# Editing a nanobody against a peptidase M60 domain-containing protein

The target is a peptidase M60 domain-containing protein from Clupeocephala.

Target sequence, possibly a single domain: MWVALETYMQLQEQFGWDAFKKVFAAYHTMQNVPNDNKGKMNLYAETFSLAVNRNLAPFFKAWGWPIEPATEEKLSNMSVWSDHPMAQYD

Starting nanobody, numbered sequentially along the chain: EVQLVESGGGLVQPGRSLTLSCAASGFTVSDYKMGWYRQAPGKQRELVAAILAHLTNYADSVKGRFTISRDNAKNSIYLQMNSLRPEDTALYYCAADTGRSREGYDYWGQGTQVTVSS

Modelled complex:
């Protein structure tokens, strides 16, 4: 619970509540949302990255999210958030 | 049956504009992530722009010059390309990510060629 909250708190501190509103609005329109945790986590990482126009895959991977190669490819056109809060821990 | 048909490509001089169109059938474009990819000779295919609901994103190389948009009534997406450069020369593809698999975009058009040269 509190580990999950810290992941979202770091996103909120960097990108603000507007980013979360954008992600929520996008989910409202989506079809075929995955029903498994790995699928849900990959979709969230992609959608949040699109909402902020930044590649957040390294951030989510640093939190232990199982980011798949297909997701990384879909995010590769955006600049990487390389100085995220978890970068110091690798 | 799902189909994506691109149009609007051609030969243009540097600095000019083109609008690419992608007409979709078999699904509703507003329900899914749609994107424009391009592939230049000898290079890997790259995502140029994507649209999902109200979210849009762009490759750094086209940001400020290209605009993706959607017309739900025509079930189509567009790519407005301004200030074209020779390095924008490529085969441009429309793609849809309908969530049928987790291996990325699952439907692709045949592509439309854009050539920018003097």
């Amino acid at each position: 619970m509190w580990v999950a909250l810290e992941t979202y708190m770091q996103l909120q501190e960097q990108f603000g509540w507007d980013a979360f509103k954008k992600v929520f609005a996008a989910y409202h329109t989506m079809q075929n949302v995955p029903n498994d945790n790995k699928g849900k986590m990959n979709l969230y990482a992609e959608t949040f990255s699109l909402a902020v126009n930044r590649n957040l895959a390294p951030f989510f991977k640093a939190w232990g999210w199982p980011i798949e190669p297909a997701t990384e490819e879909k995010l590769s056109n955006m600049s990487v958030w390389s100085d995220h809060p978890m970068a110091q821990y690798d | 049956e799902v189909q994506l048909v691109e149009s609007g490509g051609g030969l243009v001089q540097p600095g000019r504009s083109l609008t690419l169109s992608c007409a979709a059938s078999g699904f509703t474009v507003s329900d899914y992530k749609m994107g424009w990819y391009r592939q230049a000779p000898g290079k890997q295919r790259e995502l140029v722009a994507a649209i999902l609901a109200h979210l849009t994103n762009y490759a750094d190389s086209v940001k400020g010059r290209f605009t993706i948009s959607r017309d739900n009534a025509k079930n189509s997406i567009y790519l407005q390309m301004n200030s074209l450069r020779p390095e924008d020369t490529a085969l441009y593809y429309c793609a849809a990510d309908t969530g049928r698999s987790r291996e990325g975009y699952d439907y692709w058009g045949q592509g439309t060629q854009v050539t920018v040269s003097s």

All structures and binding outcomes here are computed predictions, not laboratory measurements.

Step 1. The binder's CDR3 loop takes R to D at position 102 and G to W at 104. R102 forms a salt bridge with target D36, and G104 grazes target A70 and K74. These replacements yield a looser predicted binder, so the starting design remains the parent. No reliable pose emerges, though an acid near target D36 could be repelled.

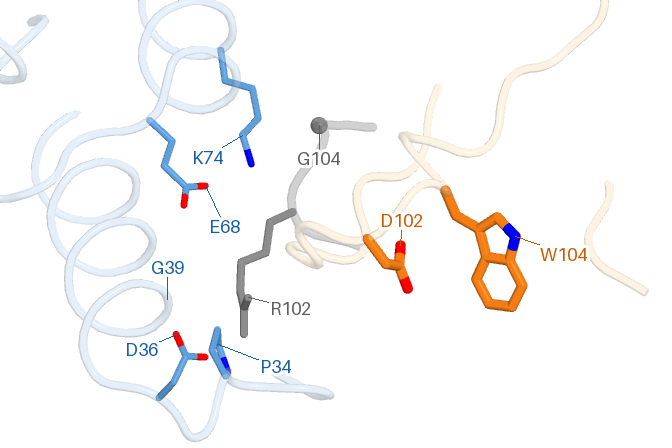
R to D at 102 and G to W at 104, laid onto the parent's pose, with old side chains gray, new ones orange and target residues, including D36 and K74, blue. Each close-up shows one of several predicted models, with close polar atoms joined by dashes; a bond that most other predictions lack is treated as absent in the text.

Step 2. Y to F at position 32, in CDR1, comes with D to I at 97, in CDR3. Y32 rests against target Q31, while D97 pairs with target K74 near the like-charged E46. The variant is predicted to engage less tightly than the parent and is dropped. Its pose is uncertain, but losing the salt bridge may contribute.

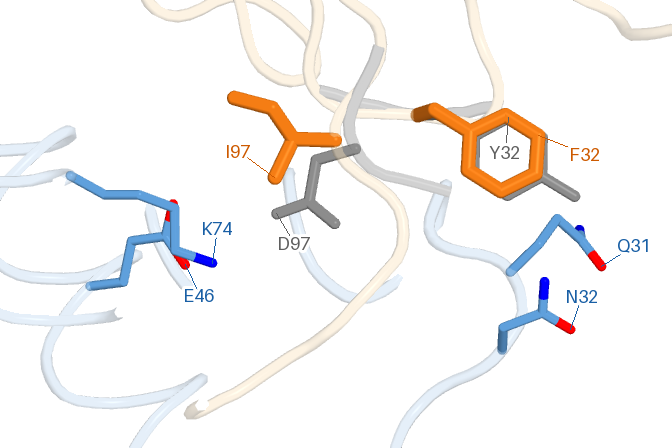
Y to F at 32 and D to I at 97, laid onto the parent's pose near target Q31 and K74.

Step 3. The replacements are K to R at position 33 and E to G at 103. K33 pairs with target E46 and touches L50, while E103 skims target A70. Afterward, the modelled binder holds on about as tightly as the parent, which stays. R33 keeps lysine's contacts. New hydrogen bonds, from R33 to target T47 and the G103 backbone to target K74, may be offset by repulsion between R33 and that lysine.

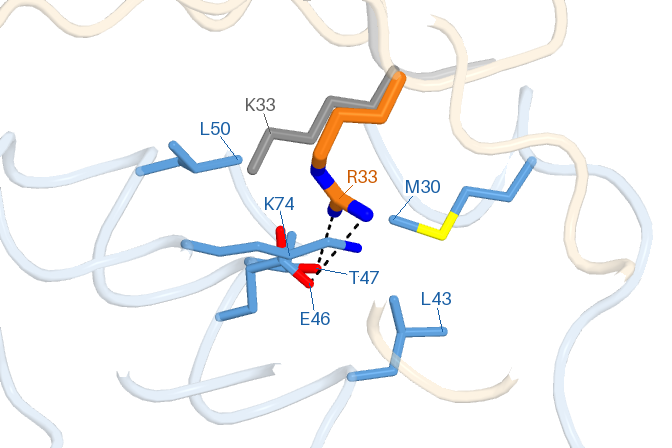
K to R at 33, with target E46, T47, L50 and K74.

Step 4. D to Y at position 31 accompanies L to D at 55, in CDR2. D31 touches target Q31, and L55 nestles among target K22, A26, L50 and A51. The pair yields a looser predicted binder and is discarded. There is no dependable pose, but a charge probably suits leucine's largely nonpolar site poorly.

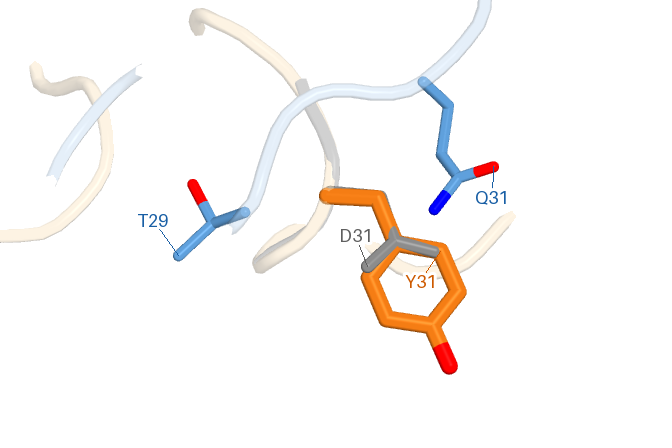
D to Y at 31, laid onto the parent's pose near target T29 and Q31.

Step 5. D to Q at position 31 and E to Y at 103 alter residues beside target Q31 and A70, respectively. This binder is predicted to engage about as tightly as the parent, which is retained. The glutamine still touches target Q31 and Y103 reaches target E68, perhaps balancing a lost hydrogen bond between binder N57 and target N77.

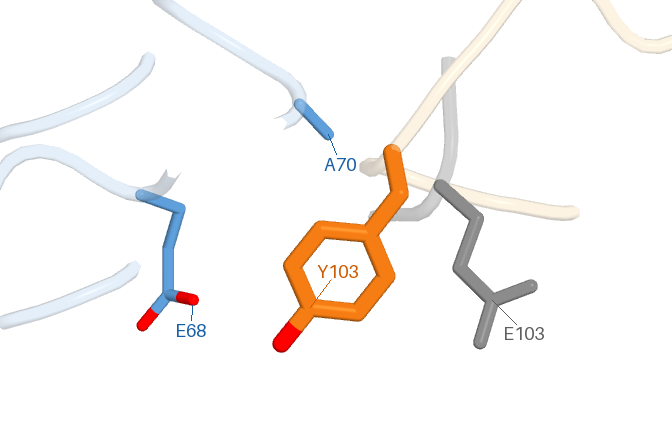
E to Y at 103, with target E68 and A70.

Step 6. CDR1 takes S to G at position 30 and K to W at 33. S30 brushes target T29, while K33 lies against target L50 and pairs with E46. The modelled binder now holds on more tightly and becomes the parent. G30 makes no lasting contact, but W33 spans target E46, L50 and K74, so its broad ring may outweigh the lost salt bridge. Binder R45 also pairs with target E73, while packing against target T29 and Q31 is lost.

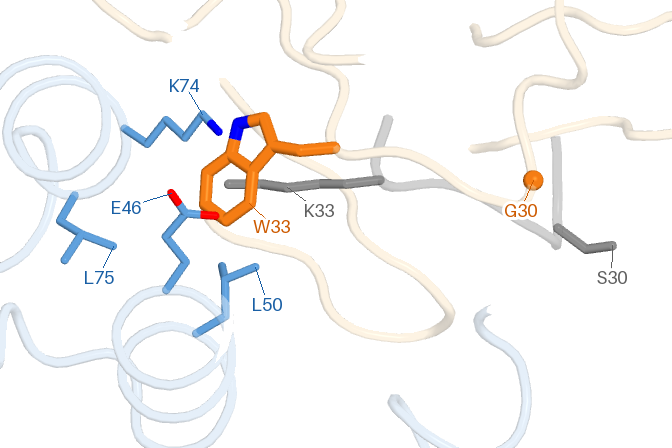
K to W at 33 and S to G at 30, with target E46, L50 and K74.

Step 7. Y to T at position 32 joins T to I at 56. Y32 packs against and hydrogen-bonds to target N32, and T56 grazes target L50. The replacements yield a looser predicted binder and are dropped. Neither new residue keeps a steady contact, and threonine is probably too short to stand in for the ring.

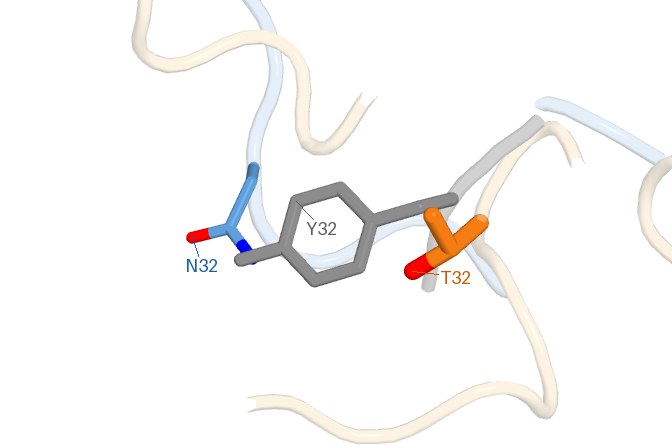
Y to T at 32, with target N32.

Step 8. Next come W to R at position 33 and Y to F at 105. W33 covers target E46, L50 and K74, and Y105 also meets that lysine. The variant is expected to engage less tightly than the parent and is set aside. F105 keeps its contact. R33 restores the salt bridge to target E46 but puts positive charge beside target K74, a plausible cost.

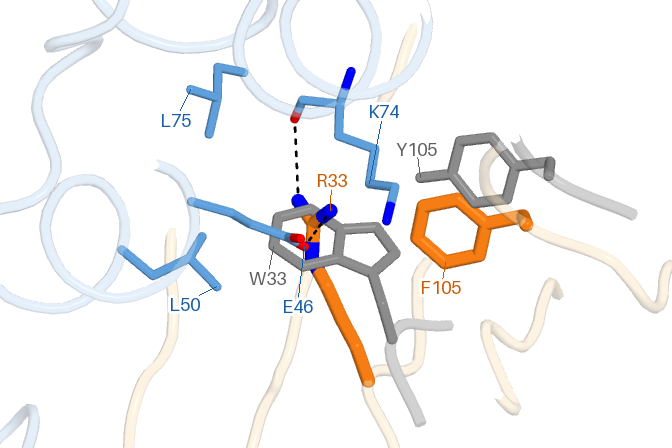
W to R at 33 and Y to F at 105, with target E46, L50 and K74.

Step 9. H to Y at position 54 is paired with Y to F at 105. H54 sits on the target helix at A25 and A26, and Y105 leans on target K74. The modelled binder holds on more tightly and becomes the parent. Y54 adds a hydrogen bond to the backbone of target K22, while F105 extends its packing to target E73. Either could explain the gain, which comes despite reduced contact with target L50.

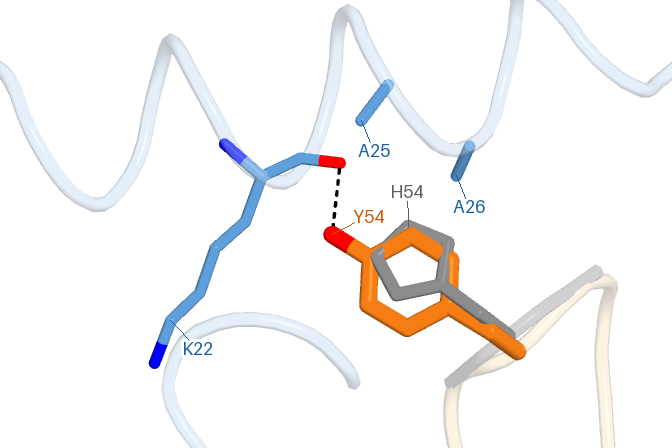
H to Y at 54, with target K22, A25 and A26.

Step 10. CDR2 takes L to M at position 55 and Y to N at 58. L55 contacts target A26, L50 and A51, while Y58 just reaches target N77. This yields a far looser predicted binder, and the parent stays. M55 loses target A26, N58 remains peripheral, and binder L52 and N57 regain target L50. Leucine's branched shape may fit better, but these shifts hardly explain so large a drop.

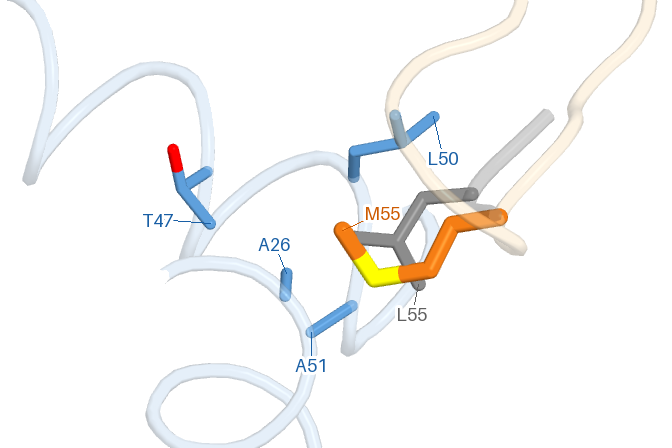
L to M at 55, with target A26, L50 and A51.

Step 11. W to V at position 33 comes with A to W at 53. In this parent, W33 rests on target K74 and A53 on target A26. The variant is predicted to engage far less tightly and is discarded. It cannot be placed reliably. Valine may leave a gap, and tryptophan may crowd the target helix.

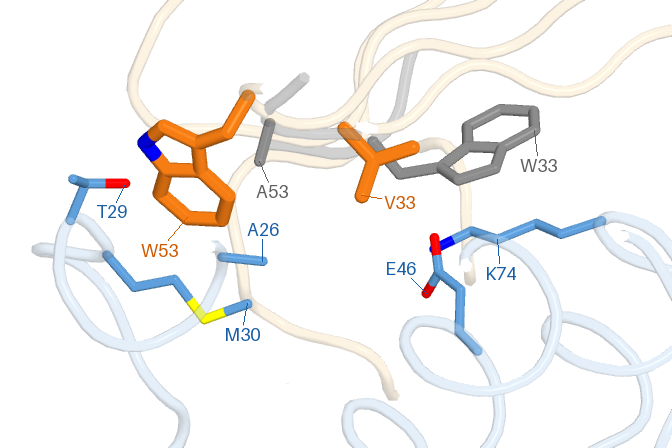
W to V at 33 and A to W at 53, with target A26, M30 and K74.

Step 12. The replacements are D to H at position 31 and N to V at 57. D31 touches target Q31 and hydrogen-bonds to N32, while N57 touches target M78 and hydrogen-bonds to N77. The modelled binder holds on far more loosely, so the parent stays. Lost polar contacts could matter, but without a trustworthy pose the cause is unclear.

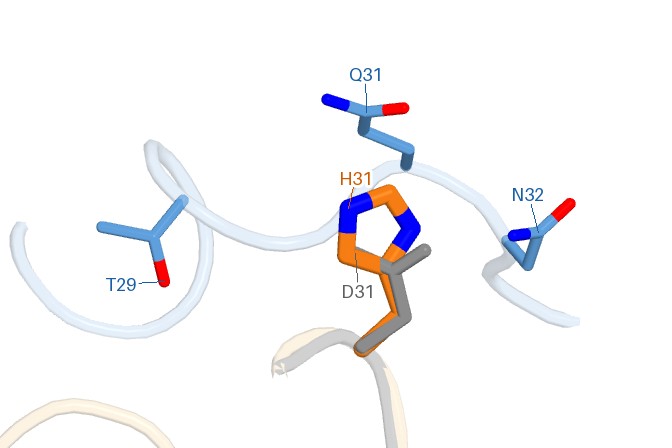
D to H at 31, laid onto the parent's pose near target Q31 and N32.

Step 13. L to A at position 52 accompanies F to N at 105. L52 lies against target M30 and T47, and F105 against target E73 and K74. The pair yields a far looser predicted binder and is dropped. The pose is unresolved, though removing two large nonpolar side chains probably sacrifices packing.

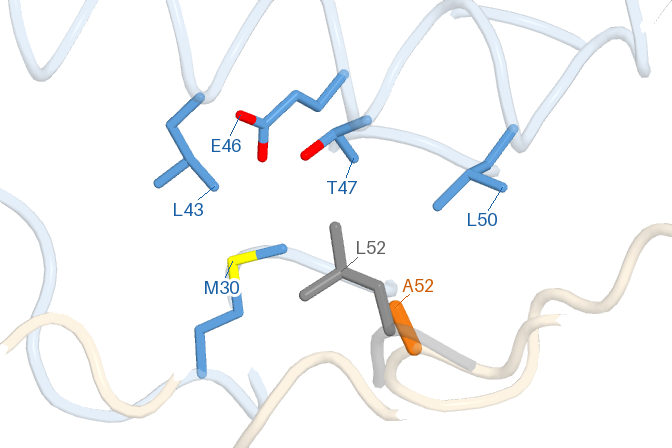
L to A at 52, with target M30, T47 and L50.

Step 14. N to G at position 57 joins R to Y at 102. N57 contacts target N77 and M78, while R102 now only brushes target E68. This binder is predicted to engage about as tightly as the parent, which stays. Y102 packs against target K38 and E68, and the binder backbone at 58 hydrogen-bonds to target N53, possibly compensating for the missing asparagine.

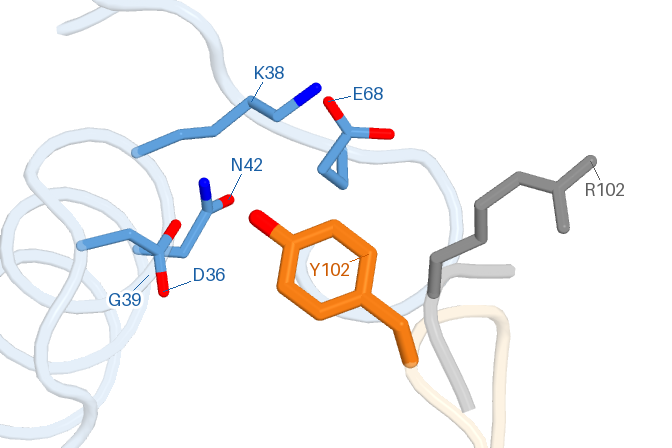
R to Y at 102, with target K38 and E68.

Step 15. CDR3 takes R to Q at position 102 and G to L at 104, where the old residues skim target E68 and A70, respectively. The modelled binder holds on about as tightly, leaving the parent in place. Q102 has no steady partner, while L104 meets target A70 and E73, apparently for little net gain.

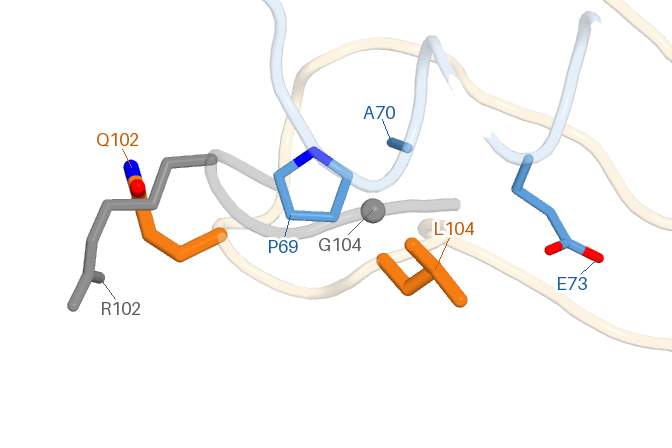
R to Q at 102 and G to L at 104, with target A70 and E73.

Step 16. A to I at position 53 comes with G to M at 104. A53 sits against target A26, and G104 grazes target A70. The replacements yield a looser predicted binder and are not kept. M104 stays marginal, while I53 adds target M30. Binder L55 loses target A26, suggesting that bulk at 53 disturbs its neighbor.

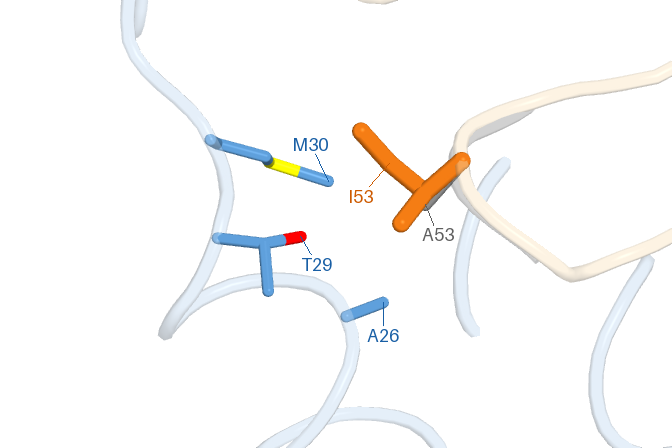
A to I at 53, with target A26, T29 and M30.

Step 17. Next are W to L at position 33 and Y to E at 54. W33 touches target K74, and Y54 contacts target K22, A25 and A26. The variant is expected to engage less tightly than the parent and is dropped. L33 makes only glancing contacts and E54 none that persist, so both sites probably benefit from a broad ring.

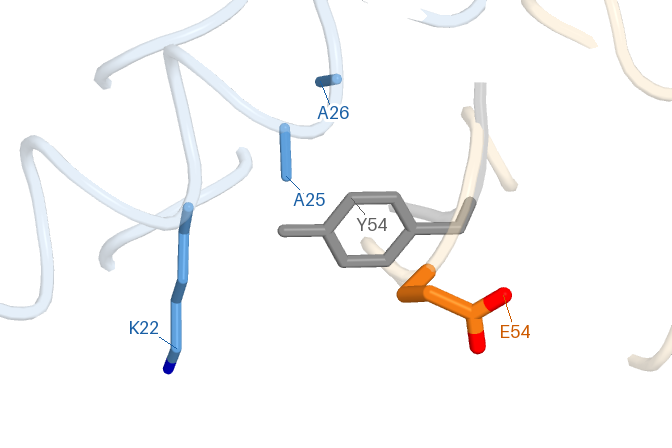
Y to E at 54, with target K22, A25 and A26.

Step 18. Y to F at position 32 joins F to M at 105. Y32 packs against and hydrogen-bonds to target N32, while F105 lies on target E73 and K74. The modelled binder holds on more tightly and becomes the parent. Both new residues preserve the packing, although F32 lacks the hydrogen bond. Flexible methionine may let other residues settle: binder Y37 hydrogen-bonds to target E73, L52 regains target L50, and R102 pairs with target E68. Neither replacement can take sole credit.

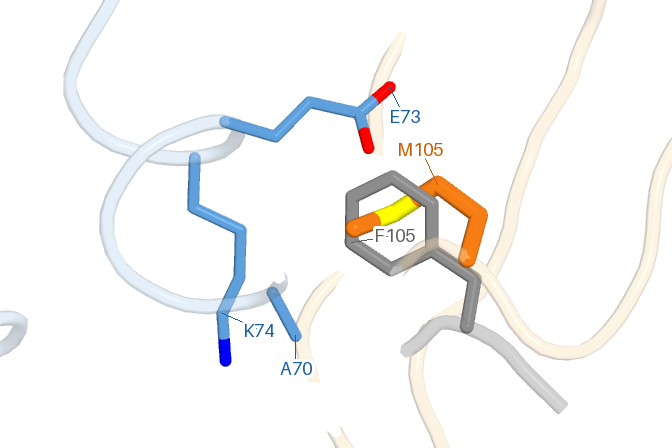
F to M at 105, with target A70, E73 and K74.

The best design comes from step 18, carries the new residues G30, F32, W33, Y54 and M105, and is predicted to bind far better than the start. Its modelled interface is moderately confident.

Final sequence: EVQLVESGGGLVQPGRSLTLSCAASGFTVGDFWMGWYRQAPGKQRELVAAILAYLTNYADSVKGRFTISRDNAKNSIYLQMNSLRPEDTALYYCAADTGRSREGMDYWGQGTQVTVSS

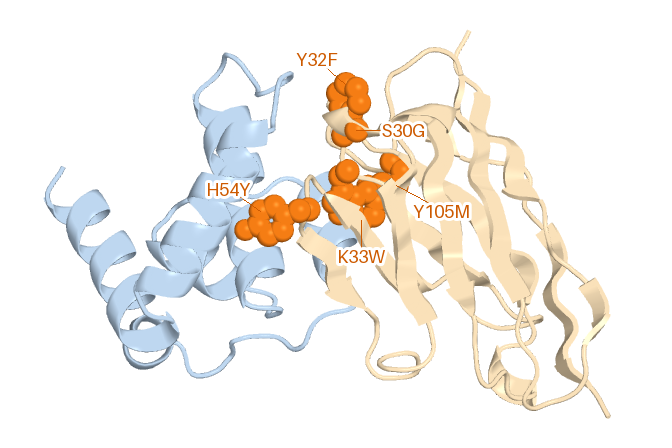
The final complex, with the target pale blue, the binder pale orange and side chains that differ from the start as orange spheres.

What does this target want? Because replacements come in pairs, preferences at single positions are inferences. In the binder's CDR2, the predictions favor leucines at 52 and 55 against the nonpolar patch around target A26, M30, L50 and A51. They also favor a small alanine at 53 and a tyrosine at 54 that reaches the backbone of target K22.

Around target K74, they favor tryptophan at binder position 33, an acidic partner at 97 and a nonpolar side chain such as methionine at 105. Beside target N32, an aromatic ring at binder position 32 seems more useful than its hydroxyl.

Binder positions 102 to 104 tolerate several replacements without predicted gain. The predictions argue against bulk at 53, smaller side chains at 32, 33 or 52, methionine at 55, and acids at 54, 55 or 102.